# An antibody Fv against small, acid-soluble spore protein I

The target is small, acid-soluble spore protein I from Bacillales, or possibly one domain of it: MNIASLDLRQAVLHNMHGSSESDVRHTITDAITSGEEKMLPGLGVLLEVFWKNSSAEEQKRFIDIVQQNV

The starting binder is an antibody Fv with heavy and light variable domains: VH: EVQLVQSGAEVKKPGESLKISCKGSGYDVTSYWIGWVRQMPGKGLEWMGDIFLDDSYTTYSEKFKVQVTISADKSISTAYLQWSSLKASDTAMYYCARISRSGSTGGGRAMDYWGQGTLVTVSS VL: DIVMTQTPLSLSVTPGQPASISCRSSQSLDHSFLGILLHWYLQKPGQSPQLLIYKASNRASGVPDRFSGSGSGTDFTLKISRVEAEDVGVYYCSQELYLPNTFGQGTKVEIK

Predicted starting complex, target first:
């Protein structure tokens, strides 16, 4: 039995491979300013990329900002 | 002016190898994906796979991944599609296309410019 | 795989009359952060395909404004407000959101 591979993580990572800094910035900014809930899973994939590729210090800064503003 | 120029038509026999080319010009070729599309005689379009020219990162349709190899030489702005052993069922028109950039300001990976096609005929 | 189903498969139109082509995907194309990665191409007789509409509703460069695209979710439509002789060919929808990328089976448009 084959299960169709509908994988949002795969879709985001494949589609954004080779994106410039400007492309990434515009995509994030547009997703946030849209305010649409359907954008949240995609932003989550990008957060995962950040988390897996950043230092403890970078993560701590992120955490501090979120903690202070929720 | 964006152009994709493909290598010329090929007439081959079953079991022979073949490598066809797609050369891009008029844009920064290393910043874009090139996709390959098959069109069998009288049939529709089938996506075979694509390649990002800067690092040769390659994605295949499962249907084609053991049948063809997609590669590139970024120093000459060229993508390739190759078979190690052709079959009569490989007879088709093969197109390359530039894949537009993704992201909110991009073209959504639409194939915005196409090569002229390479007709491959495989018969005994 | 995402199946893209076009209707009709063949369309014969009197010049100057409107035409409409439907494309239905087997899964929603809306839930992507990346936008609606649904595109339309025209392949004129003896030519390579050419991009008409990208991201459901955006006309590609050089495409006349008589072509328009709309839709979301699983249902998409290409409209030609006034068909001209140069519009003859096979129209394909495609989705680029999920792997493998897939095309519809094509809609042949002819002038009668």
């Amino acid at each position: 039995m084959n299960i169709a591979s509908l994988d949002l993580r795969q879709a985001v990572l494949h589609n954004m491979h080779g994106s410039s800094e400007s492309d990434v910035r515009h995509t994030i900014t547009d997703a946030i300013t849209s305010g649409e809930e359907k954008m949240l899973p995609g932003l989550g994939v990008l957060l995962e990329v950040f988390w897996k590729n950043s230092s403890a210090e970078e993560q701590k800064r992120f955490i501090d900002i979120v903690q202070q503003n929720v | 002016e964006v152009q994709l120029v493909q290598s010329g038509a090929e007439v081959k026999k079953p079991g022979e190898s073949l490598k066809i080319s797609c050369k891009g010009s008029g844009y920064d070729v290393t910043s874009y994906w090139i996709g390959w599309v098959r069109q069998m005689p009288g049939k529709g379009l089938e996506w075979m796979g694509d390649i990002f020219l800067d690092d040769s990162y390659t994605t295949y349709s499962e249907k084609f991944k053991v049948q063809v190899t997609i590669s590139a030489d970024k120093s000459i702005s060229t993508a390739y599609l190759q078979w190690s052993s052709l079959k009569a069922s490989d007879t088709a028109m093969y197109y390359c296309a530039r894949i537009s950039r993704s992201g909110s300001t991009g073209g959504g990976r639409a194939m915005d410019y196409w090569g002229q096609g390479t007709l491959v005929t495989v018969s005994s | 795989d995402i199946v893209m189903t076009q209707t009709p498969l063949s369309l014969s139109v009197t010049p100057g009359q409107p035409a409409s082509i439907s494309c239905r995907s087997s899964q929603s194309l809306d839930h992507s952060f990346l936008g609606i990665l649904l595109h339309w191409y025209l392949q004129k007789p003896g030519q390579s395909p050419q991009l008409l509409i990208y991201k459901a509703s955006n006309r590609a460069s050089g495409v006349p404004d008589r072509f328009s695209g709309s839709g979301s979710g699983t249902d998409f439509t290409l409209k030609i407000s006034r068909v001209e002789a140069e519009d003859v060919g096979v129209y394909y929808c495609s989705q680029e959101l999920y792997l493998p990328n897939t095309f519809g089976q094509g809609t042949k448009v002819e002038i009668k």

The site is mostly helical. It offers hydrophobic side chains (Val12, Met16, Leu43, Leu46), a polar stretch (His14, Asn15, His17), and a helix face bearing Asp23, His26, Thr27 and Asp30. All structures here are computed models of the complex, and all binding outcomes are predictions drawn from them, not measurements.

Binder residues are labelled heavy or light, and all others belong to the target. Numbering is sequential along each chain. Each step mutates the parent sequence, meaning the best design so far, and is compared with it.

## The binding loops CDR-H2, CDR-H3 and CDR-L3

Step 1 pairs heavy Phe52Asn/Arg109His, in CDR-H2 and CDR-H3, and gives a poorer predicted binder. An aromatic ring becomes a small amide, and a long cation becomes a shorter, mostly neutral ring. Neither this variant nor the starting design can be placed reliably on the target, so contacts cannot explain the result or apportion it.

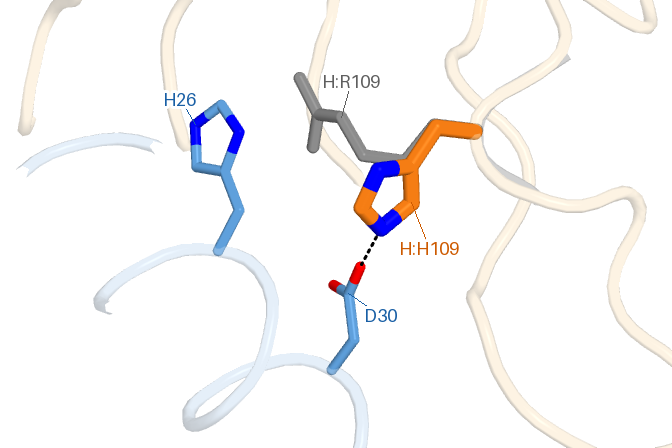
Heavy Arg109His near target His26 and Asp30, with the old binder laid onto the new pose, the old side chain gray, the new one orange and target residues blue. These views use one predicted model apiece and draw its polar contacts as dashes; the text goes by what most predictions agree on, which may be fewer bonds.

Step 2, light Glu96Ser in CDR-L3, is predicted to diminish binding. The mutation shortens the side chain and removes a negative charge. With the binder's placement uncertain, there is no telling whether this matters at the interface or within the antibody.

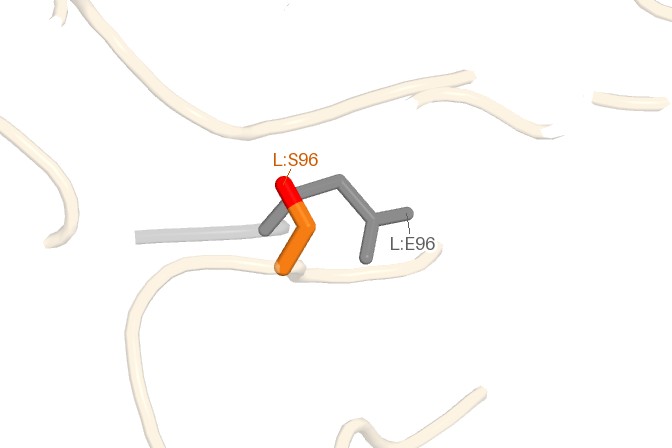
Light Glu96Ser, with no target residue close enough to be drawn.

In step 3, light Tyr98Phe in the same loop yields a poorer predicted binder. Only the hydroxyl is removed, which suggests that it contributes something, although no trustworthy complex shows what.

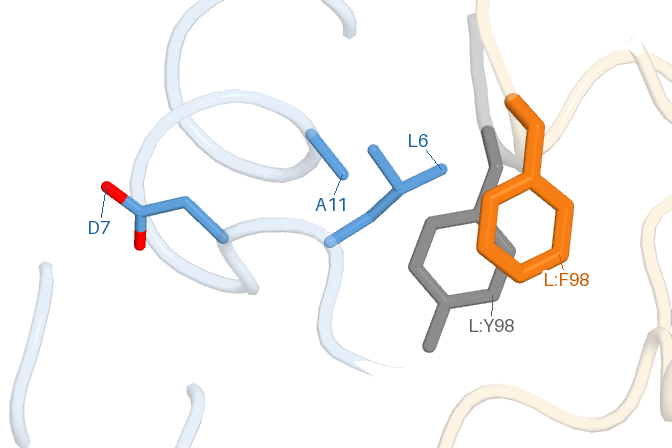
Light Tyr98Phe beside target Leu6, Asp7 and Ala11.

Step 4 makes heavy Phe52Ser alone and is predicted to diminish binding. The docking is again unresolved, but the result agrees with step 1 in suggesting that a small polar side chain is a poor substitute for this ring.

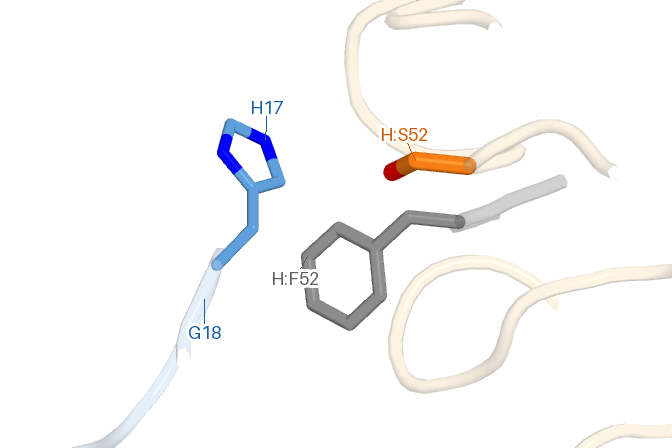
Heavy Phe52Ser beside target His17 and Gly18.

Step 5, heavy Arg101Ser in CDR-H3, leaves predicted binding about the same. Losing the charge has no evident cost in a design that still lacks a dependable orientation. The starting design remains the parent sequence.

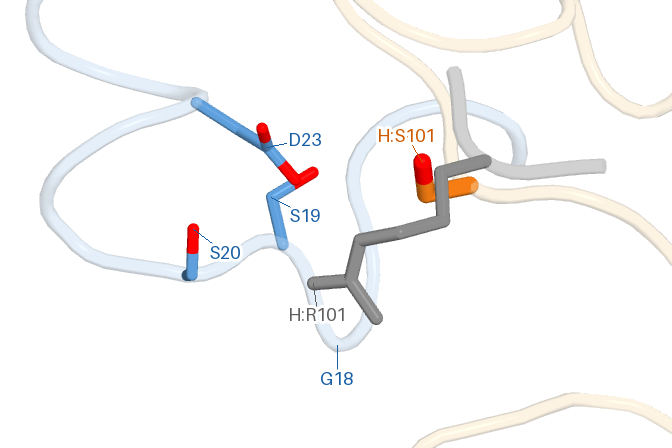
Heavy Arg101Ser with target Gly18, Ser19, Ser20 and Asp23.

## Around target Lys38, Asp30 and Ala11

Step 6, light Ser32Gly in CDR-L1, is predicted to boost binding. The complex can now be modelled with some confidence, yet the glycine only grazes Lys38 and Met39, so its own contacts hardly explain the gain. Glycine takes little room and allows backbone angles that serine disfavors, which may let the loop settle against the target. The mutation enters the parent sequence.

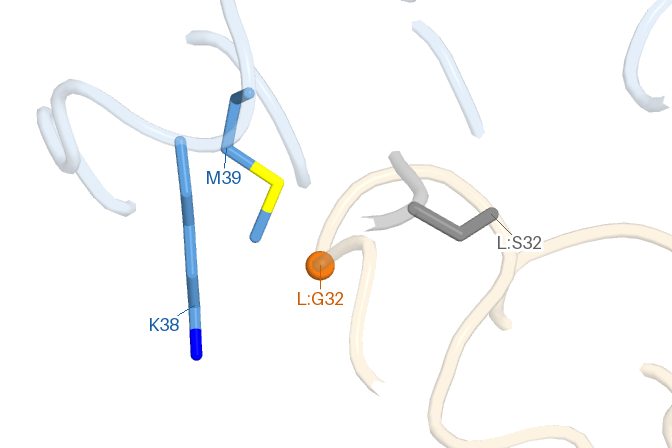
Light Ser32Gly near target Lys38 and Met39, with the old binder laid onto the new pose.

Step 7, heavy Thr105Arg in CDR-H3, produces a better predicted binder and is kept. Threonine scarcely reaches His26 and Asp30. Arginine lies against His26, hydrogen-bonds to it and forms a salt bridge with Asp30, so its length and positive charge probably suit this acidic helix face. Elsewhere, heavy Ser104 gains packing against Thr27, while light Leu99 loses its packing against Gln10.

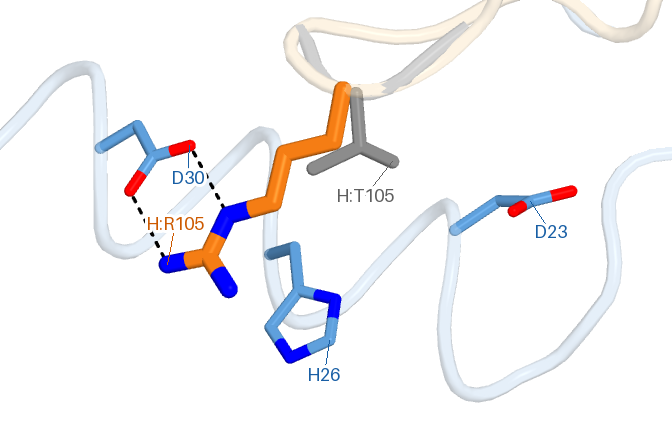
Heavy Thr105Arg with target Asp23, His26 and Asp30.

With light Leu97His in CDR-L3, step 8 makes no appreciable difference to predicted binding. Either side chain merely brushes Ala11 and Asn15, so the switch from aliphatic to polar appears to have little to act on. The parent sequence keeps leucine.

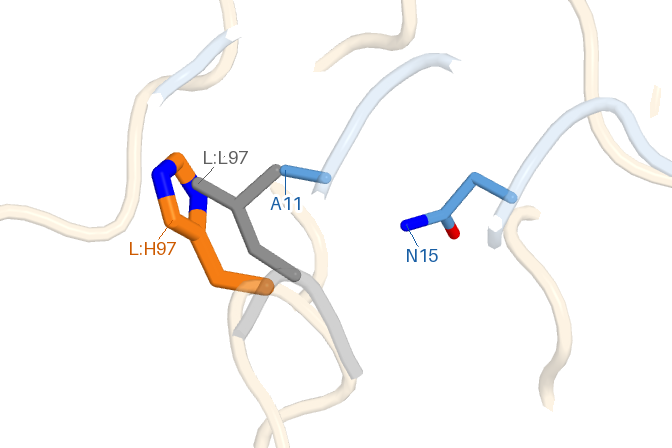
Light Leu97His beside target Ala11 and Asn15.

## The hydrophobic patch and the acidic helix face

Step 9 combines heavy Arg105Thr/light Phe33Tyr and is predicted to diminish binding, so neither mutation is retained. The threonine still rests against His26 but gives up the hydrogen bond and the Asp30 salt bridge. In CDR-L1, light Phe33 covers a largely nonpolar patch of Val12, Met16, Thr27, Ala31, Gly42, Leu43 and Leu46, and tyrosine loses Met16 and Leu43 from that set. Meanwhile, His14 trades its hydrogen bond with heavy Thr59 for one with heavy Asp50, light Leu99 regains Gln10, and heavy Ser104 stops packing against Thr27.

Undoing step 7 could account for the decline by itself. A hydroxyl may also sit badly in so greasy a patch, but this pair cannot establish that.

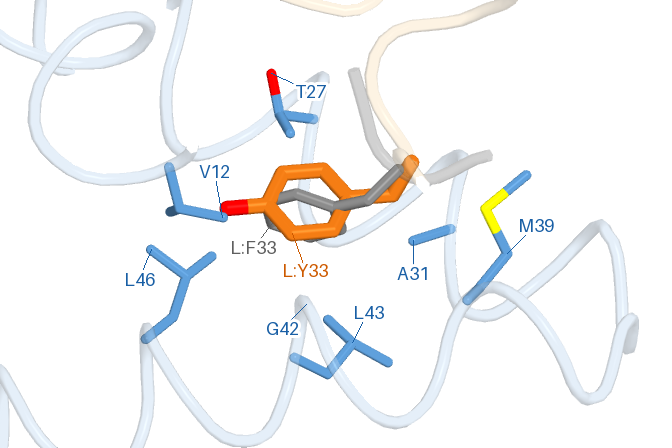
Light Phe33Tyr among target Val12, Thr27, Ala31, Met39, Gly42, Leu43 and Leu46.

Step 10, heavy Phe52Thr/Ser104Tyr, gives a poorer predicted binder and is set aside. Heavy Phe52 lies against His17 and Gly18, whereas threonine only skims His17. In CDR-H3, heavy Ser104 hydrogen-bonds to Asp30 and the His26 backbone, and through its own backbone to Thr27. Tyrosine keeps the packing against Thr27 and Asp30 and reaches Met39, but makes none of those bonds. Light His31 also gains packing against Leu8, and light Leu34 loses Met16. Either mutation could be responsible.

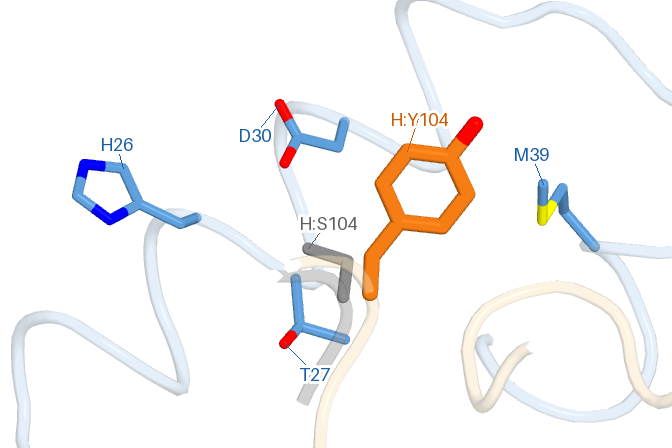
Heavy Ser104Tyr with target His26, Thr27, Asp30 and Met39.

Step 11 makes heavy Ser104Leu alone, which is predicted to diminish binding. Leucine presses against Asp30 and Met39 but forfeits the serine's hydrogen bonds and its Thr27 packing, and light Leu34 again loses Met16. Both bulky replacements erase the same polar network, suggesting that this position needs a small hydrogen-bonding side chain that lets the loop hug the helix. Serine stays.

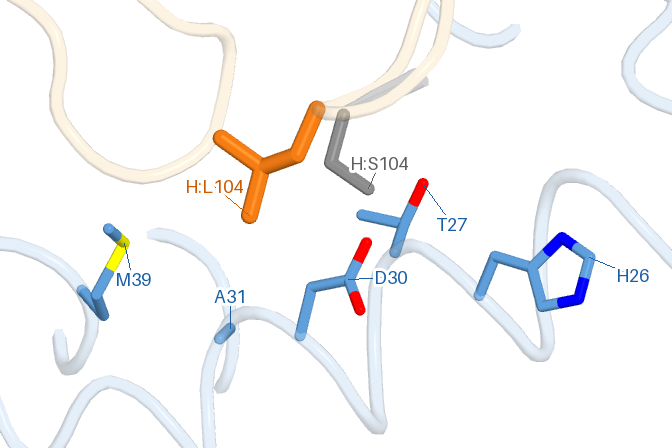
Heavy Ser104Leu with target His26, Thr27, Asp30, Ala31 and Met39.

## CDR-L1 and the target stretch from Leu6 to His17

Step 12, heavy Tyr57Ile/light His31Tyr, leaves predicted binding essentially unchanged. In CDR-H2, isoleucine retains only a trace of the tyrosine's packing against His17. In CDR-L1, histidine makes glancing contact with Leu8, Val12, Lys38 and Gly42, while tyrosine packs against Leu8, Val12 and Gly42 and hydrogen-bonds to the Gly42 backbone. Light Leu99 picks up Gln10, but light Phe33 loses Val12. Gains and losses may cancel, or neither mutation may matter much. The parent sequence stands.

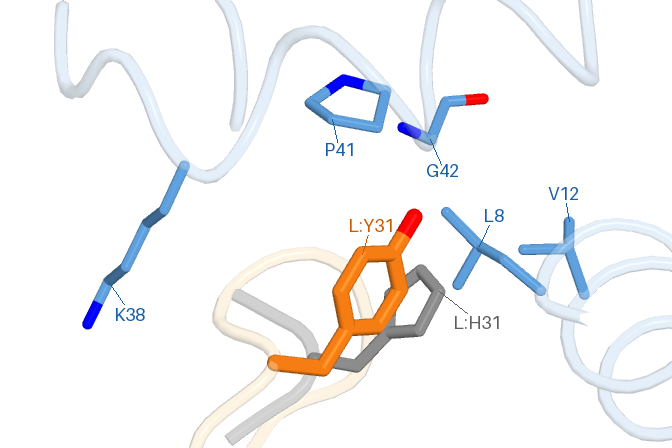
Light His31Tyr with target Leu8, Val12, Lys38, Pro41 and Gly42.

Step 13, heavy Ser102Gly/light Phe33Leu, is predicted to boost binding, and both mutations are carried forward. In CDR-H3, heavy Ser102 packs against Asn15 and hydrogen-bonds to its backbone. Glycine makes only faint contact there, but neighboring heavy Gly103 now bonds to Asn15 through its own backbone. Light Leu33 holds on to Val12, Thr27, Gly42, Leu43 and Leu46 while releasing Met16 and Ala31. The His14 hydrogen bond moves from heavy Thr59 to heavy Asp50, and light Leu99 packs against Gln10.

Both mutated residues lose contacts, so the benefit may come from an easier overall fit, with a more pliable loop and a smaller hydrophobe in the patch. Neither mutation can be credited alone.

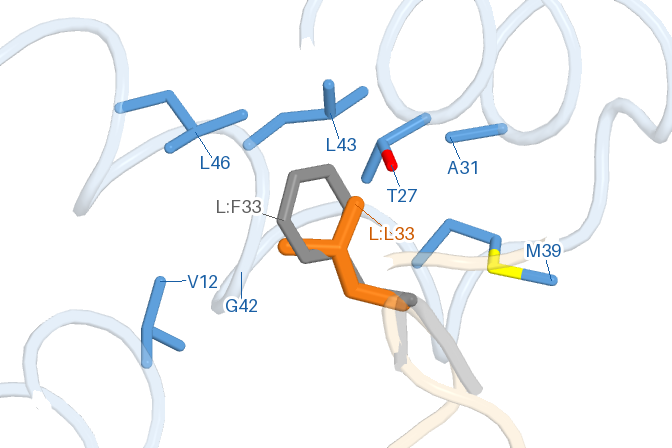
Light Phe33Leu among target Val12, Thr27, Ala31, Met39, Gly42, Leu43 and Leu46.

In step 14, heavy Gly103Ala gives a comparable predicted binder and is not adopted. The backbone hydrogen bond to Asn15 survives, and alanine adds packing against Met16 and Asp23. Heavy Ser104 gains a hydrogen bond to Thr27 but loses packing against Asp30, and heavy Asp50 loses its bond to His14. The methyl group seems to fit, at the price of adjustments elsewhere.

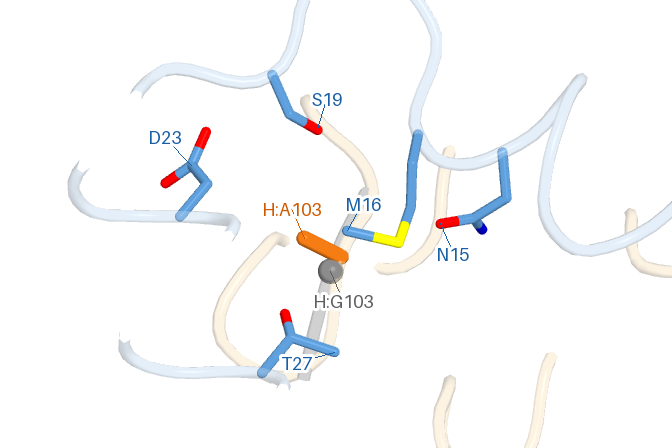
Heavy Gly103Ala with target Asn15, Met16, Ser19, Asp23 and Thr27.

Step 15, light Gln27Ser/His31Ser in CDR-L1, yields a better predicted binder that becomes the parent sequence. Beforehand, light Gln27 packs against Leu6 and light His31 against Leu8. Afterwards, light Ser27 just grazes Leu6 and light Ser31 just grazes Lys38. These thinner contacts do not explain the gain. Smaller side chains might ease crowding at the rim, but the two mutations are not tested separately.

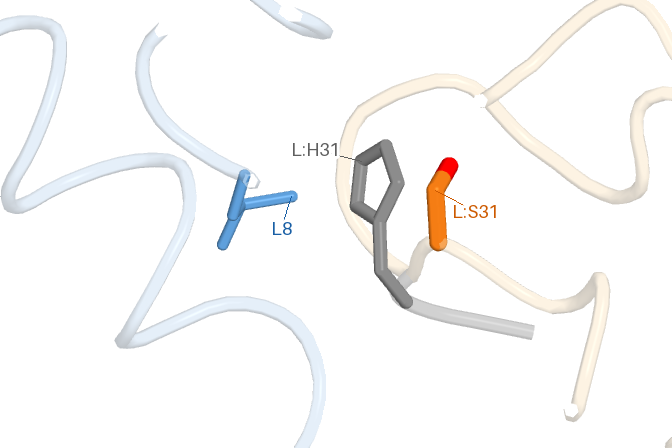
Light His31Ser near target Leu8.

## The whole interface

The best design overall comes from step 15 and carries heavy Ser102Gly/Thr105Arg and light Gln27Ser/His31Ser/Ser32Gly/Phe33Leu: VH: EVQLVQSGAEVKKPGESLKISCKGSGYDVTSYWIGWVRQMPGKGLEWMGDIFLDDSYTTYSEKFKVQVTISADKSISTAYLQWSSLKASDTAMYYCARISRGGSRGGGRAMDYWGQGTLVTVSS VL: DIVMTQTPLSLSVTPGQPASISCRSSSSLDSGLLGILLHWYLQKPGQSPQLLIYKASNRASGVPDRFSGSGSGTDFTLKISRVEAEDVGVYYCSQELYLPNTFGQGTKVEIK

It is a far better predicted binder than the starting design, and its interface is modelled with moderate confidence.

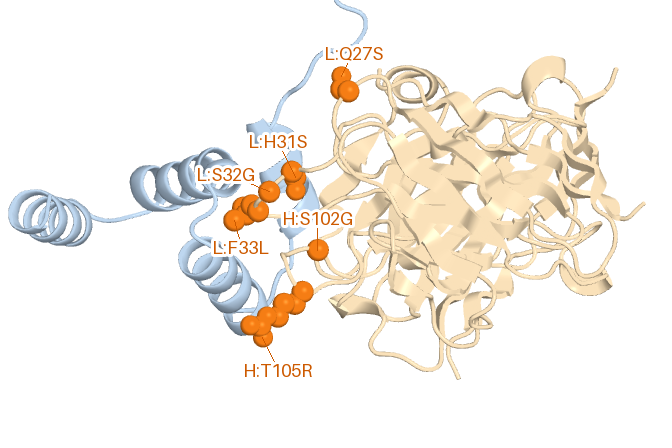
The whole final complex, with the target pale blue, the binder pale orange and the side chains that differ from the start as orange spheres.

On the acidic helix face, the predictions favor a long cation at heavy 105 to reach His26 and Asp30, and a small hydrogen-bonding residue at heavy 104 against Thr27 and Asp30. Single mutations support both choices. Heavy Arg101 forms a salt bridge with Asp23, although replacing it in the starting design makes little difference.

Over the hydrophobic patch, they favor a nonpolar side chain at light 33, with leucine supported only alongside glycine at heavy 102. Light Leu34 extends the packing to Asn15 and Met16, and light Asp30 pairs with Lys38, though neither is varied. Nearby, the preference is for small residues: glycine at light 32 and, as a pair, serines at light 27 and 31.

Around His14 and His17, the model places the aromatic heavy Trp33, Phe52 and Tyr57, with hydrogen bonds from heavy Asp50, Asp55 and Arg109. Of these, only heavy Phe52 is tested alone, and the ring is preferred. Light Tyr98 covers Leu6, Asp7 and Ala11, and the early steps favor keeping both its hydroxyl and light Glu96.

The predictions argue against bulk at heavy 104, a return to threonine at heavy 105, and small polar residues at heavy 52. They also give no reason to pursue extra contacts for their own sake, since added packing at one position can come with losses at another.